Student: The target is a cyclase from the Terrabacteria group, with this sequence: MPILQIDHKVSDFDEWKTIFDRDPLNRKERGVRRHRVAHPVDDRNHLVIELEFDSVGEAEAFLAALREDVWRLQETSPALVGEPRTRIVETVESREY

The starting design is a 63-residue minibinder: MTEEEEIEILLRLMQRAFNNGEFEFAYMPYKFLREIAEERGDRELMERLRAFLRAYNEARRRQ

In silico complex, binder last:
Amino acid sequence: MPILQIDHKVSDFDEWKTIFDRDPLNRKERGVRRHRVAHPVDDRNHLVIELEFDSVGEAEAFLAALREDVWRLQETSPALVGEPRTRIVETVESREY
Amino acid sequence: MTEEEEIEILLRLMQRAFNNGEFEFAYMPYKFLREIAEERGDRELMERLRAFLRAYNEARRRQ
Repeated sequence: MPILQIDHKVSDFDEWKTIFDRDPLNRKERGVRRHRVAHPVDDRNHLVIELEFDSVGEAEAFLAALREDVWRLQETSPALVGEPRTRIVETVESREY
Repeated sequence: MTEEEEIEILLRLMQRAFNNGEFEFAYMPYKFLREIAEERGDRELMERLRAFLRAYNEARRRQ
């Protein structure tokens, strides 16, 4: 299962989370099966996000939509600081202990 | 987070973006607020959003 991994800083966590929770792209409709949002324990404004898809093509399409329709609009907003770092990974092993 | 806190944050985002001339971004929180106001039947919020949209459209025409 491919995972889109995103790492970026924001100027205000609550502002970012409010937009994220309103789901402007409609994650389910675009193929997101599961997501995880985290931040380092000592940096609430550093977001680490994982989005799981059925295919790499869906992950790539979602990333493109995110860049064009969300991040482009947030470049001059205090909600997003600097360039997001992204990568699409394949799951090689997943285990419950 | 309460819905009242969510509305407050969205209003702040909308107004700040508008004041900074970021009109395309300002429209995003505006749409969410309109959905919330319609769902709640919140006449006061609806009137505030109508006033915002008038100002928004005026400012865009000058761009």

How does it sit on the target?

Tutor: Everything said here about structures and binding comes from computational prediction, not measurement. The binder's first helix lays I9, L10 and L13 along the target helix carrying D14, E15, T18 and I19. On its second helix, F25 meets target L73 and S77, M28 meets target I19, and F32 lies against target I19, R22 and P24.

Polar contacts accompany this packing. Binder R12 and R16 form salt bridges with target E15, while binder E6 and E35 pair with target R22, which binder I36 also touches. Binder E24 pairs with target R72, and binder E22, in the loop between the helices, hydrogen-bonds to target T76. This is our first parent sequence, meaning the best design so far, on which mutations are made.

Student: What does M1F/R12K/E22Q/F25L do?

Tutor: Predicted affinity decreases sharply. At the binder's N-terminus, F1 rests on target D14 and K17, whereas methionine only grazes the surface. K12 keeps the bridge to target E15, Q22 bonds to the backbone of target T76, and L25 still meets target L73 and S77. With so much preserved, the contacts don't explain the drop.

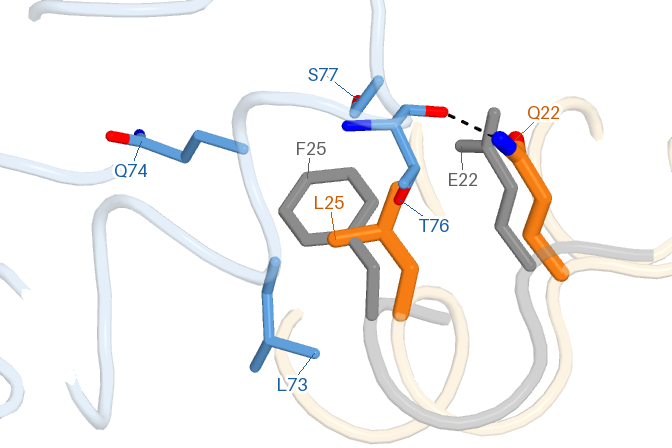
F25L and E22Q near target L73, Q74, T76 and S77, with old side chains gray, new ones orange and target residues blue. Dashes in these pictures mark polar contacts in a single prediction; the description keeps to bonds found in a majority of the models.

Student: And E22L/E24Q?

Tutor: It scores below the parent sequence. L22 still touches target T76, but its side chain cannot hydrogen-bond. Neutral Q24 loses both the salt bridge to target R72 and the contact with target L73. New packing elsewhere apparently doesn't compensate.

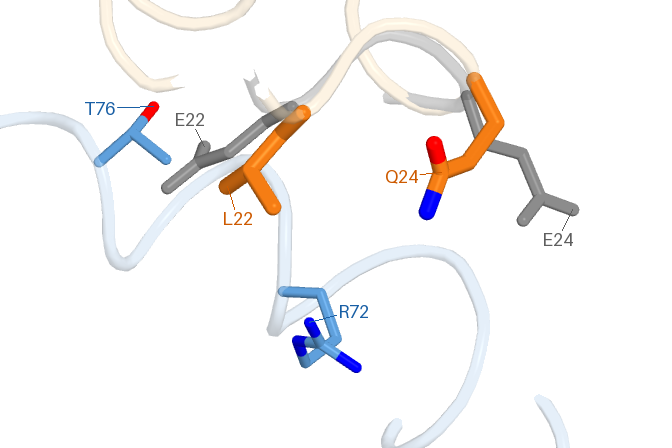
E22L and E24Q beside target R72 and T76, with the old binder laid onto the new pose.

Student: How about I9L/L13Y/M28H/E35D?

Tutor: That is a far poorer predicted binder, with no reliable placement on the target. In the parent, L13 and M28 both cover target I19, so more polar rings may fit badly there. The shorter D35 might also struggle to reach target R22.

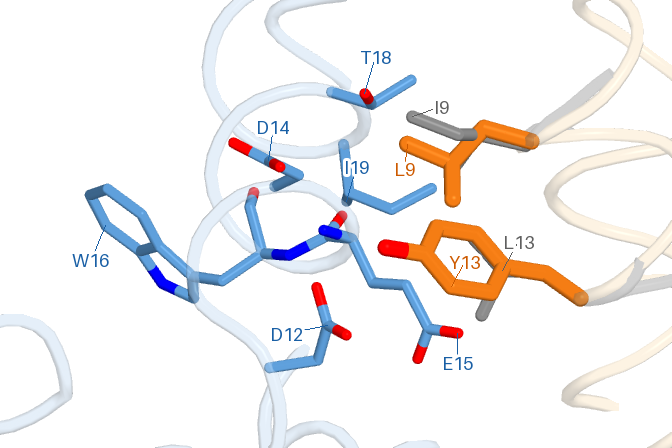
L13Y and I9L overlaid on the parent's pose, near target D14, E15, T18 and I19.

Student: What happens with I9R/E22Q/M28L/F32P?

Tutor: It underperforms badly in silico, and its position is uncertain. Proline removes the ring lying on target I19, R22 and P24 and probably disturbs the binder's second helix. Arginine also puts a charge where binder I9 supplies hydrophobic packing.

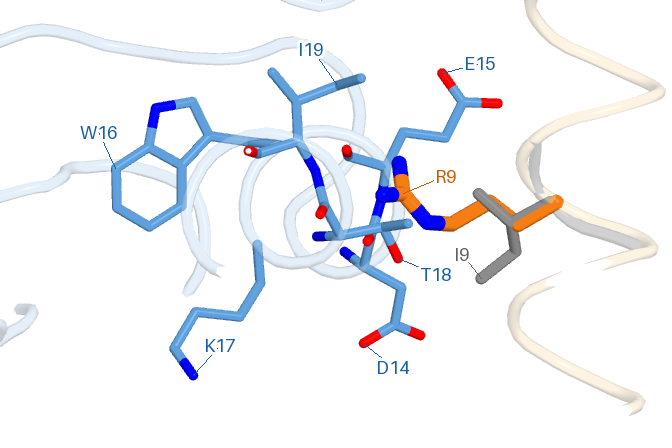
I9R overlaid on the parent's pose, facing target residues D14 through I19.

Student: And E6H/L10Q/F25Y/F32W?

Tutor: It scores far below the parent, without a convincing docked arrangement. It gives up an acid that pairs with target R22, puts a polar side chain opposite target T18, and enlarges both interface rings. Their separate effects can't be untangled.

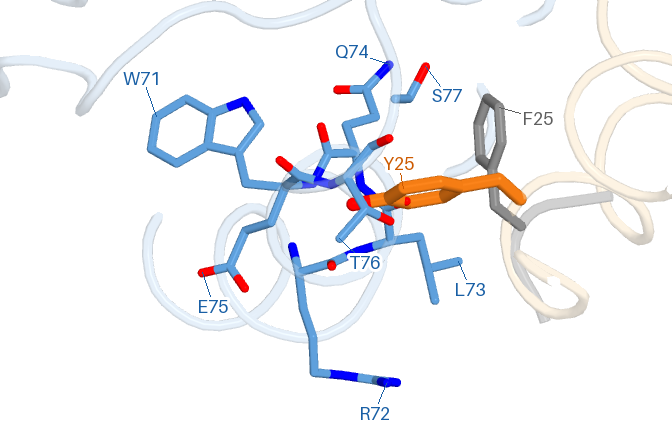
F25Y overlaid on the parent's pose, beside target residues W71 through S77.

Student: What about I9L/L10R/R12P/E22M?

Tutor: Predicted affinity decreases, and the binder sits differently. L9 and R10 leave target T18 for target L73, with R10 also bridging to target E75. M22 moves from target T76 to target L25 and D69. P12 loses the bridge to target E15 and may bend the first helix, encouraging the shift.

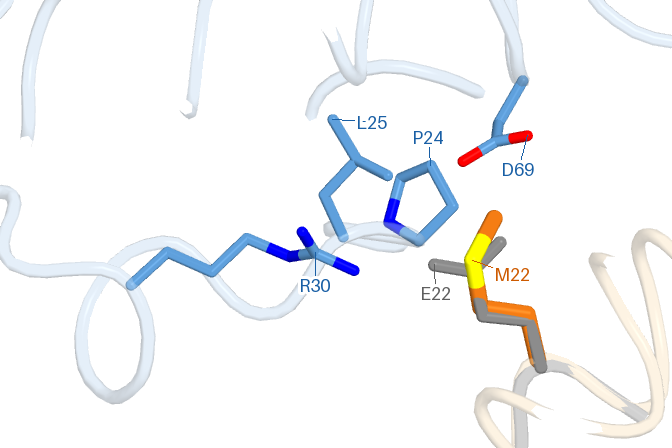
E22M near target P24, L25, R30 and D69, with the old binder laid onto the new pose.

Student: How does L10G/F32L fare?

Tutor: It is a much poorer predicted binder, and no dependable pose emerges. Glycine removes the side chain resting on target T18 and tends to loosen helices, while leucine offers target I19, R22 and P24 less surface than a ring. Either could matter.

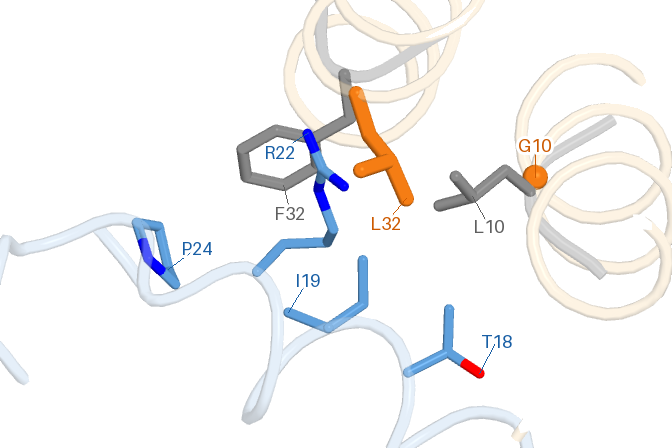
F32L and L10G overlaid on the parent's pose, with target T18, I19, R22 and P24.

Student: And I9N/F25V?

Tutor: This design underperforms in silico. N9 gains a hydrogen bond to target T18 but lacks isoleucine's packing against target D14 and E15. Small V25 hardly reaches target L73 and S77. The new bond seems a poor trade for the lost coverage.

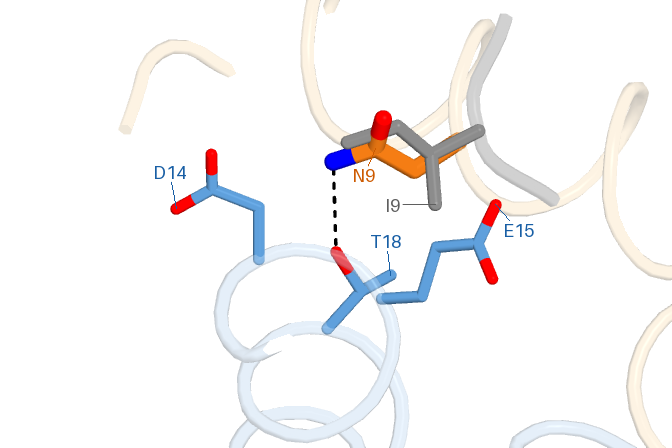
I9N beside target D14, E15 and T18.

Student: What comes of R16I/E24L?

Tutor: Predicted affinity decreases steeply, and the binder can't be placed with confidence. Hydrophobic side chains cannot replace the salt bridges to target E15 and R72, which may help hold the parent in register.

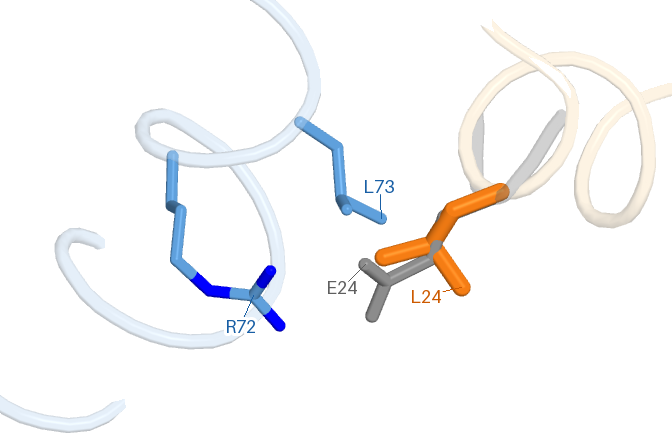
E24L overlaid on the parent's pose, near target R72 and L73.

Student: How about F32W/A55E?

Tutor: It is a better predicted binder and becomes the parent sequence. W32 covers target I19, R22 and P24 as phenylalanine does, perhaps more fully with its broader ring. Binder F25 takes over from M28 in touching target I19. Position 55, on the binder's third helix, makes no lasting target contact before or after. Tryptophan is thus the more obvious explanation, but this design doesn't isolate it.

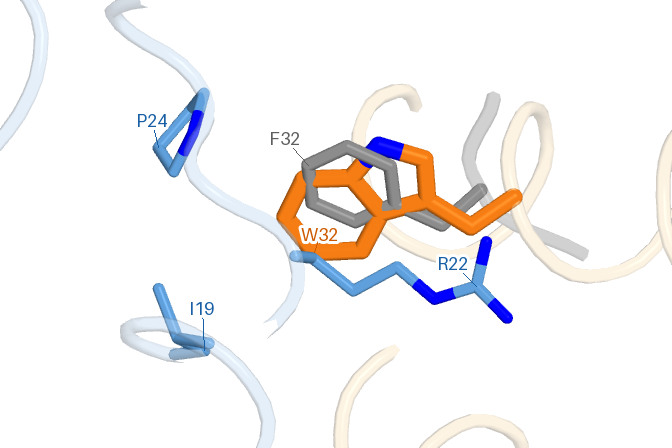
F32W against target I19, R22 and P24.

Student: And M1R/A17G/F18L/P29M?

Tutor: It outperforms the parent in silico, so these mutations are carried forward with F32W/A55E. Where M1 only brushes the target, R1 forms salt bridges with target D14 and D21 and a hydrogen bond with target T18. A long, positive side chain suits that acidic stretch. Binder positions 17 and 18 stay out of the interface, and M29 just grazes target I19, though replacing proline may steady the second helix. The credit belongs to the group.

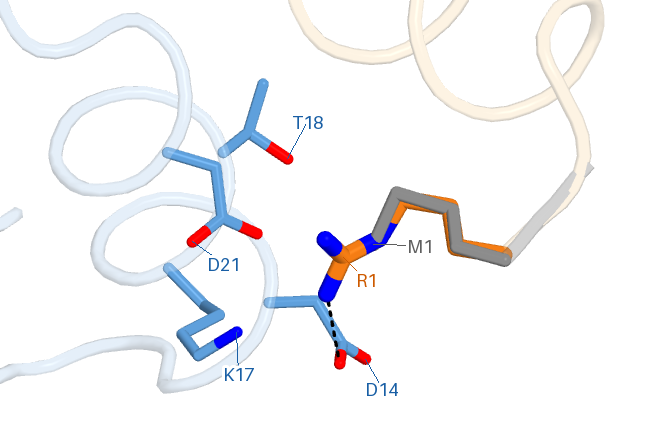
M1R among target D14, K17, T18 and D21.

Student: What does E6D/L10I/E24D/F25W do to that parent?

Tutor: Predicted affinity decreases. Both aspartates keep their charge yet lose the salt bridges, to target R22 and R72 respectively, suggesting that glutamate's extra reach matters. Binder R1 also loses target D14. I10 still meets target T18, and W25 adds a hydrogen bond to the backbone of target S77, apparently too little to offset the losses.

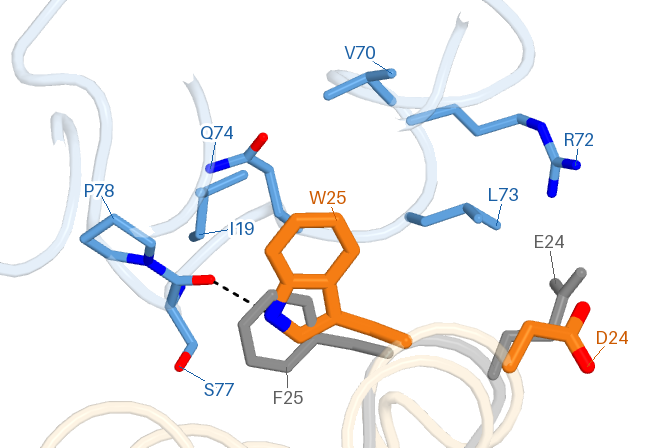
F25W and E24D near target I19, R72, L73, Q74 and S77.

Student: And L13K/E24Q/W32E/E35D?

Tutor: It scores far below the parent and has no trustworthy pose. Charges replace the hydrophobic L13 and W32 that cover target I19, and burying them would probably be costly. Q24 also lacks the charge that pairs with target R72.

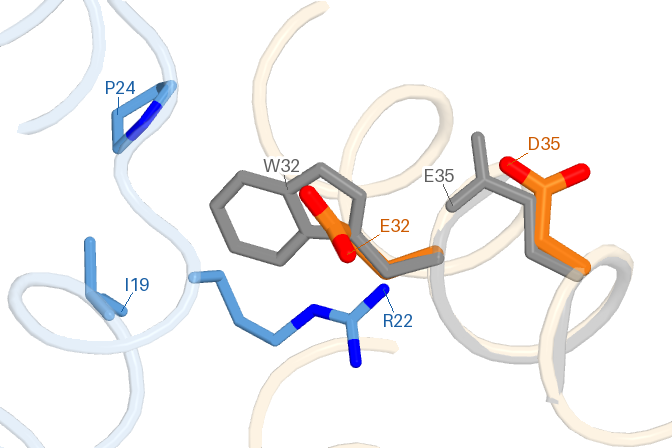
W32E and E35D overlaid on the parent's pose, beside target I19, R22 and P24.

Student: What about I9H/L10V/L13K/W32L?

Tutor: It is a far poorer predicted binder, again with an unresolved placement. All the mutations fall on the hydrophobic face over target T18 and I19, making it smaller or more polar. L13K recurs here, but never appears alone, so its share is uncertain.

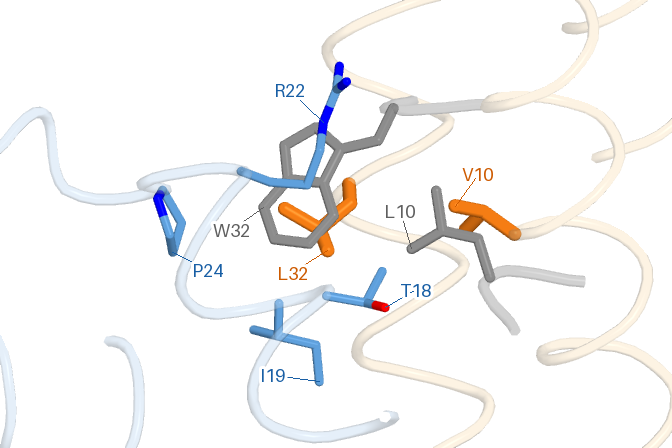
W32L and L10V with target T18, I19, R22 and P24.

Student: How does I9V/R16Q/E22D/E24P do?

Tutor: It underperforms by a wide margin in silico. V9 no longer reaches target D14, Q16 loses the bridge to target E15, and P24 loses the one to target R72. D22 still bonds to target T76, but not to the backbone of target S77 as E22 does in this parent. These losses plausibly add up.

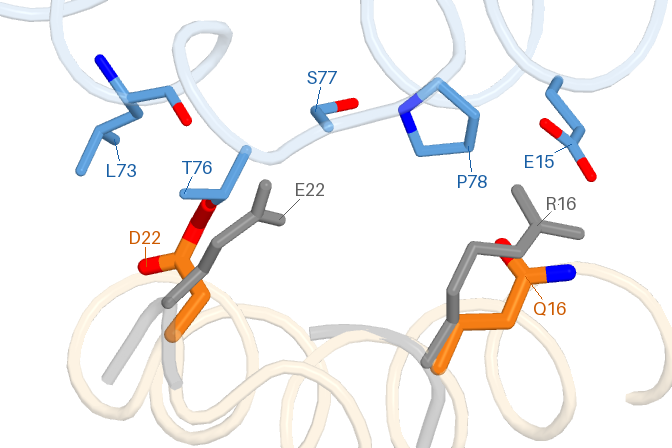
E22D and R16Q near target E15, L73, T76, S77 and P78.

Student: And E6Q/E24Q?

Tutor: That scores below the parent. Q6 only skims target T18 and Q24 still leans on target L73, but the bridges to target R22 and R72 are gone. Glutamine is about the size of glutamate, so this points to charge mattering at one or both positions.

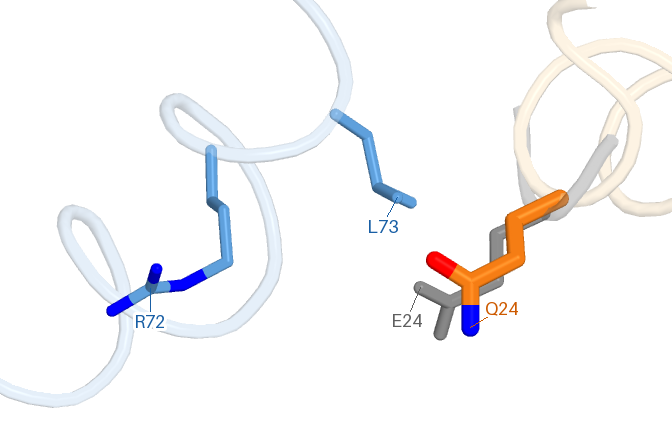
E24Q beside target R72 and L73.

Student: What happens with E22Q/W32F?

Tutor: Predicted affinity is essentially unchanged, and the parent stays. Q22 loses the hydrogen bonds to target T76 and S77, while F32 keeps target R22 and P24 but leaves target I19. Binder M29 now settles against that isoleucine and binder F25 reaches target P78, which may compensate. In this background, neither E22 nor tryptophan looks indispensable.

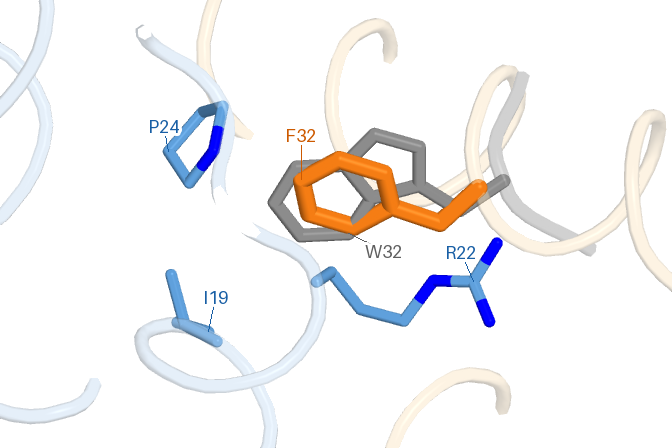
W32F with target I19, R22 and P24.

Student: How about L10Y/E24H?

Tutor: Predicted affinity decreases greatly. H24 loses the bridge to target R72 and scarcely meets target L73. Y10 remains on target T18, but the bridges from binder R1 to target D14 and binder E6 to target R22 disappear, perhaps because the bulky ring crowds its neighbours.

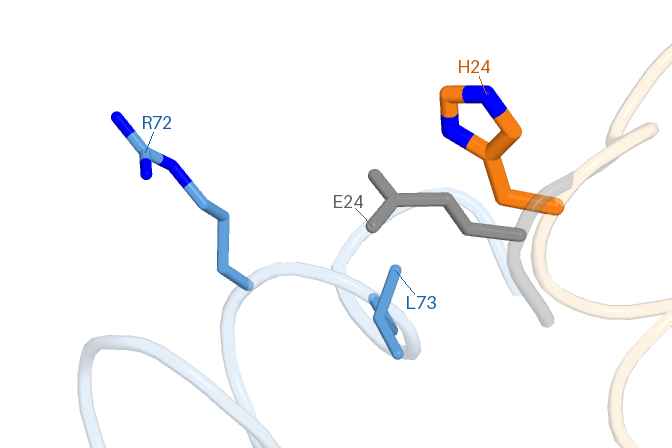
E24H next to target R72 and L73.

Student: And I9L/E22N/M28Y/E35D?

Tutor: It is a much poorer predicted binder. L9 and R1 both lose target D14, and Y28 leaves target L73, where M28 rests in this parent. N22 bonds to target T76 and the backbone of target L73, but neither D35 nor E6 bridges to target R22. Losing the grip on that arginine probably contributes.

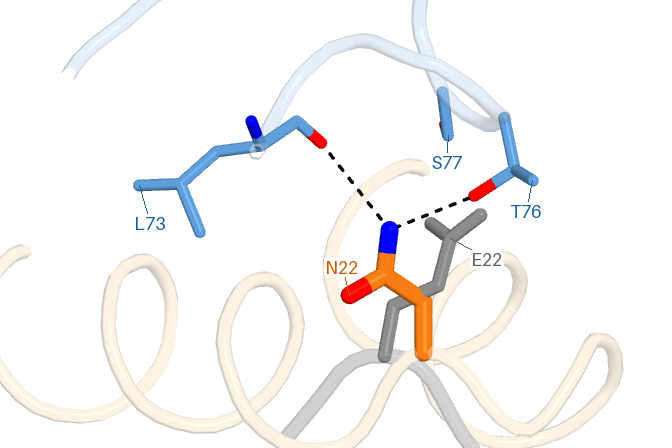
E22N near target L73, T76 and S77.

Student: Which design is best overall?

Tutor: The one carrying M1R/A17G/F18L/P29M/F32W/A55E. It is a far better predicted binder than the start, with a confidently modelled interface. Its sequence is: RTEEEEIEILLRLMQRGLNNGEFEFAYMMYKWLREIAEERGDRELMERLRAFLREYNEARRRQ

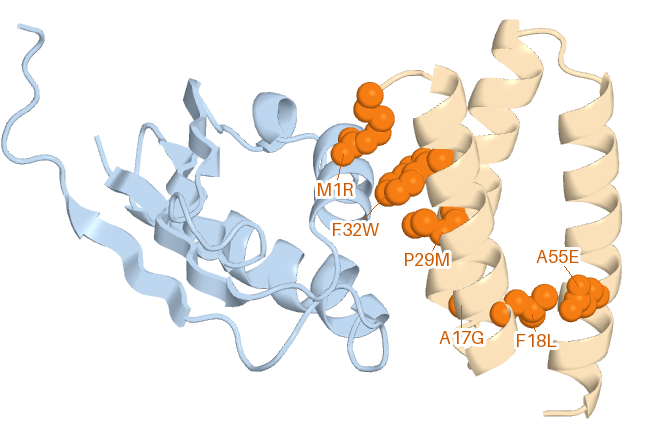
The final complex, with the target pale blue, the binder pale orange and side chains that differ from the start as orange spheres.

Student: So what does this target want from a binder?

Tutor: The predictions favor a hydrophobic centre edged with matching charges, though the mutations come in groups and individual roles remain inferences. Aliphatic side chains at binder positions 9, 10 and 13 cover the helix around target T18 and I19. Phenylalanine at binder position 25 suits target I19 and L73, and an aromatic ring at 32, tryptophan or phenylalanine, suits target R22 and P24.

Around that centre, they favor binder R1 facing target D14 and D21, and binder R12 and R16 facing target E15. Glutamates at binder positions 6 and 35 reach target R22, and another at 24 reaches target R72; every design that replaces E24 scores below its parent. Binder E22 bonds to the loop at target T76 but seems more negotiable.

They disfavor shortening or neutralizing the bridging glutamates, putting small or charged side chains on the hydrophobic face, and introducing proline into the contacting helices.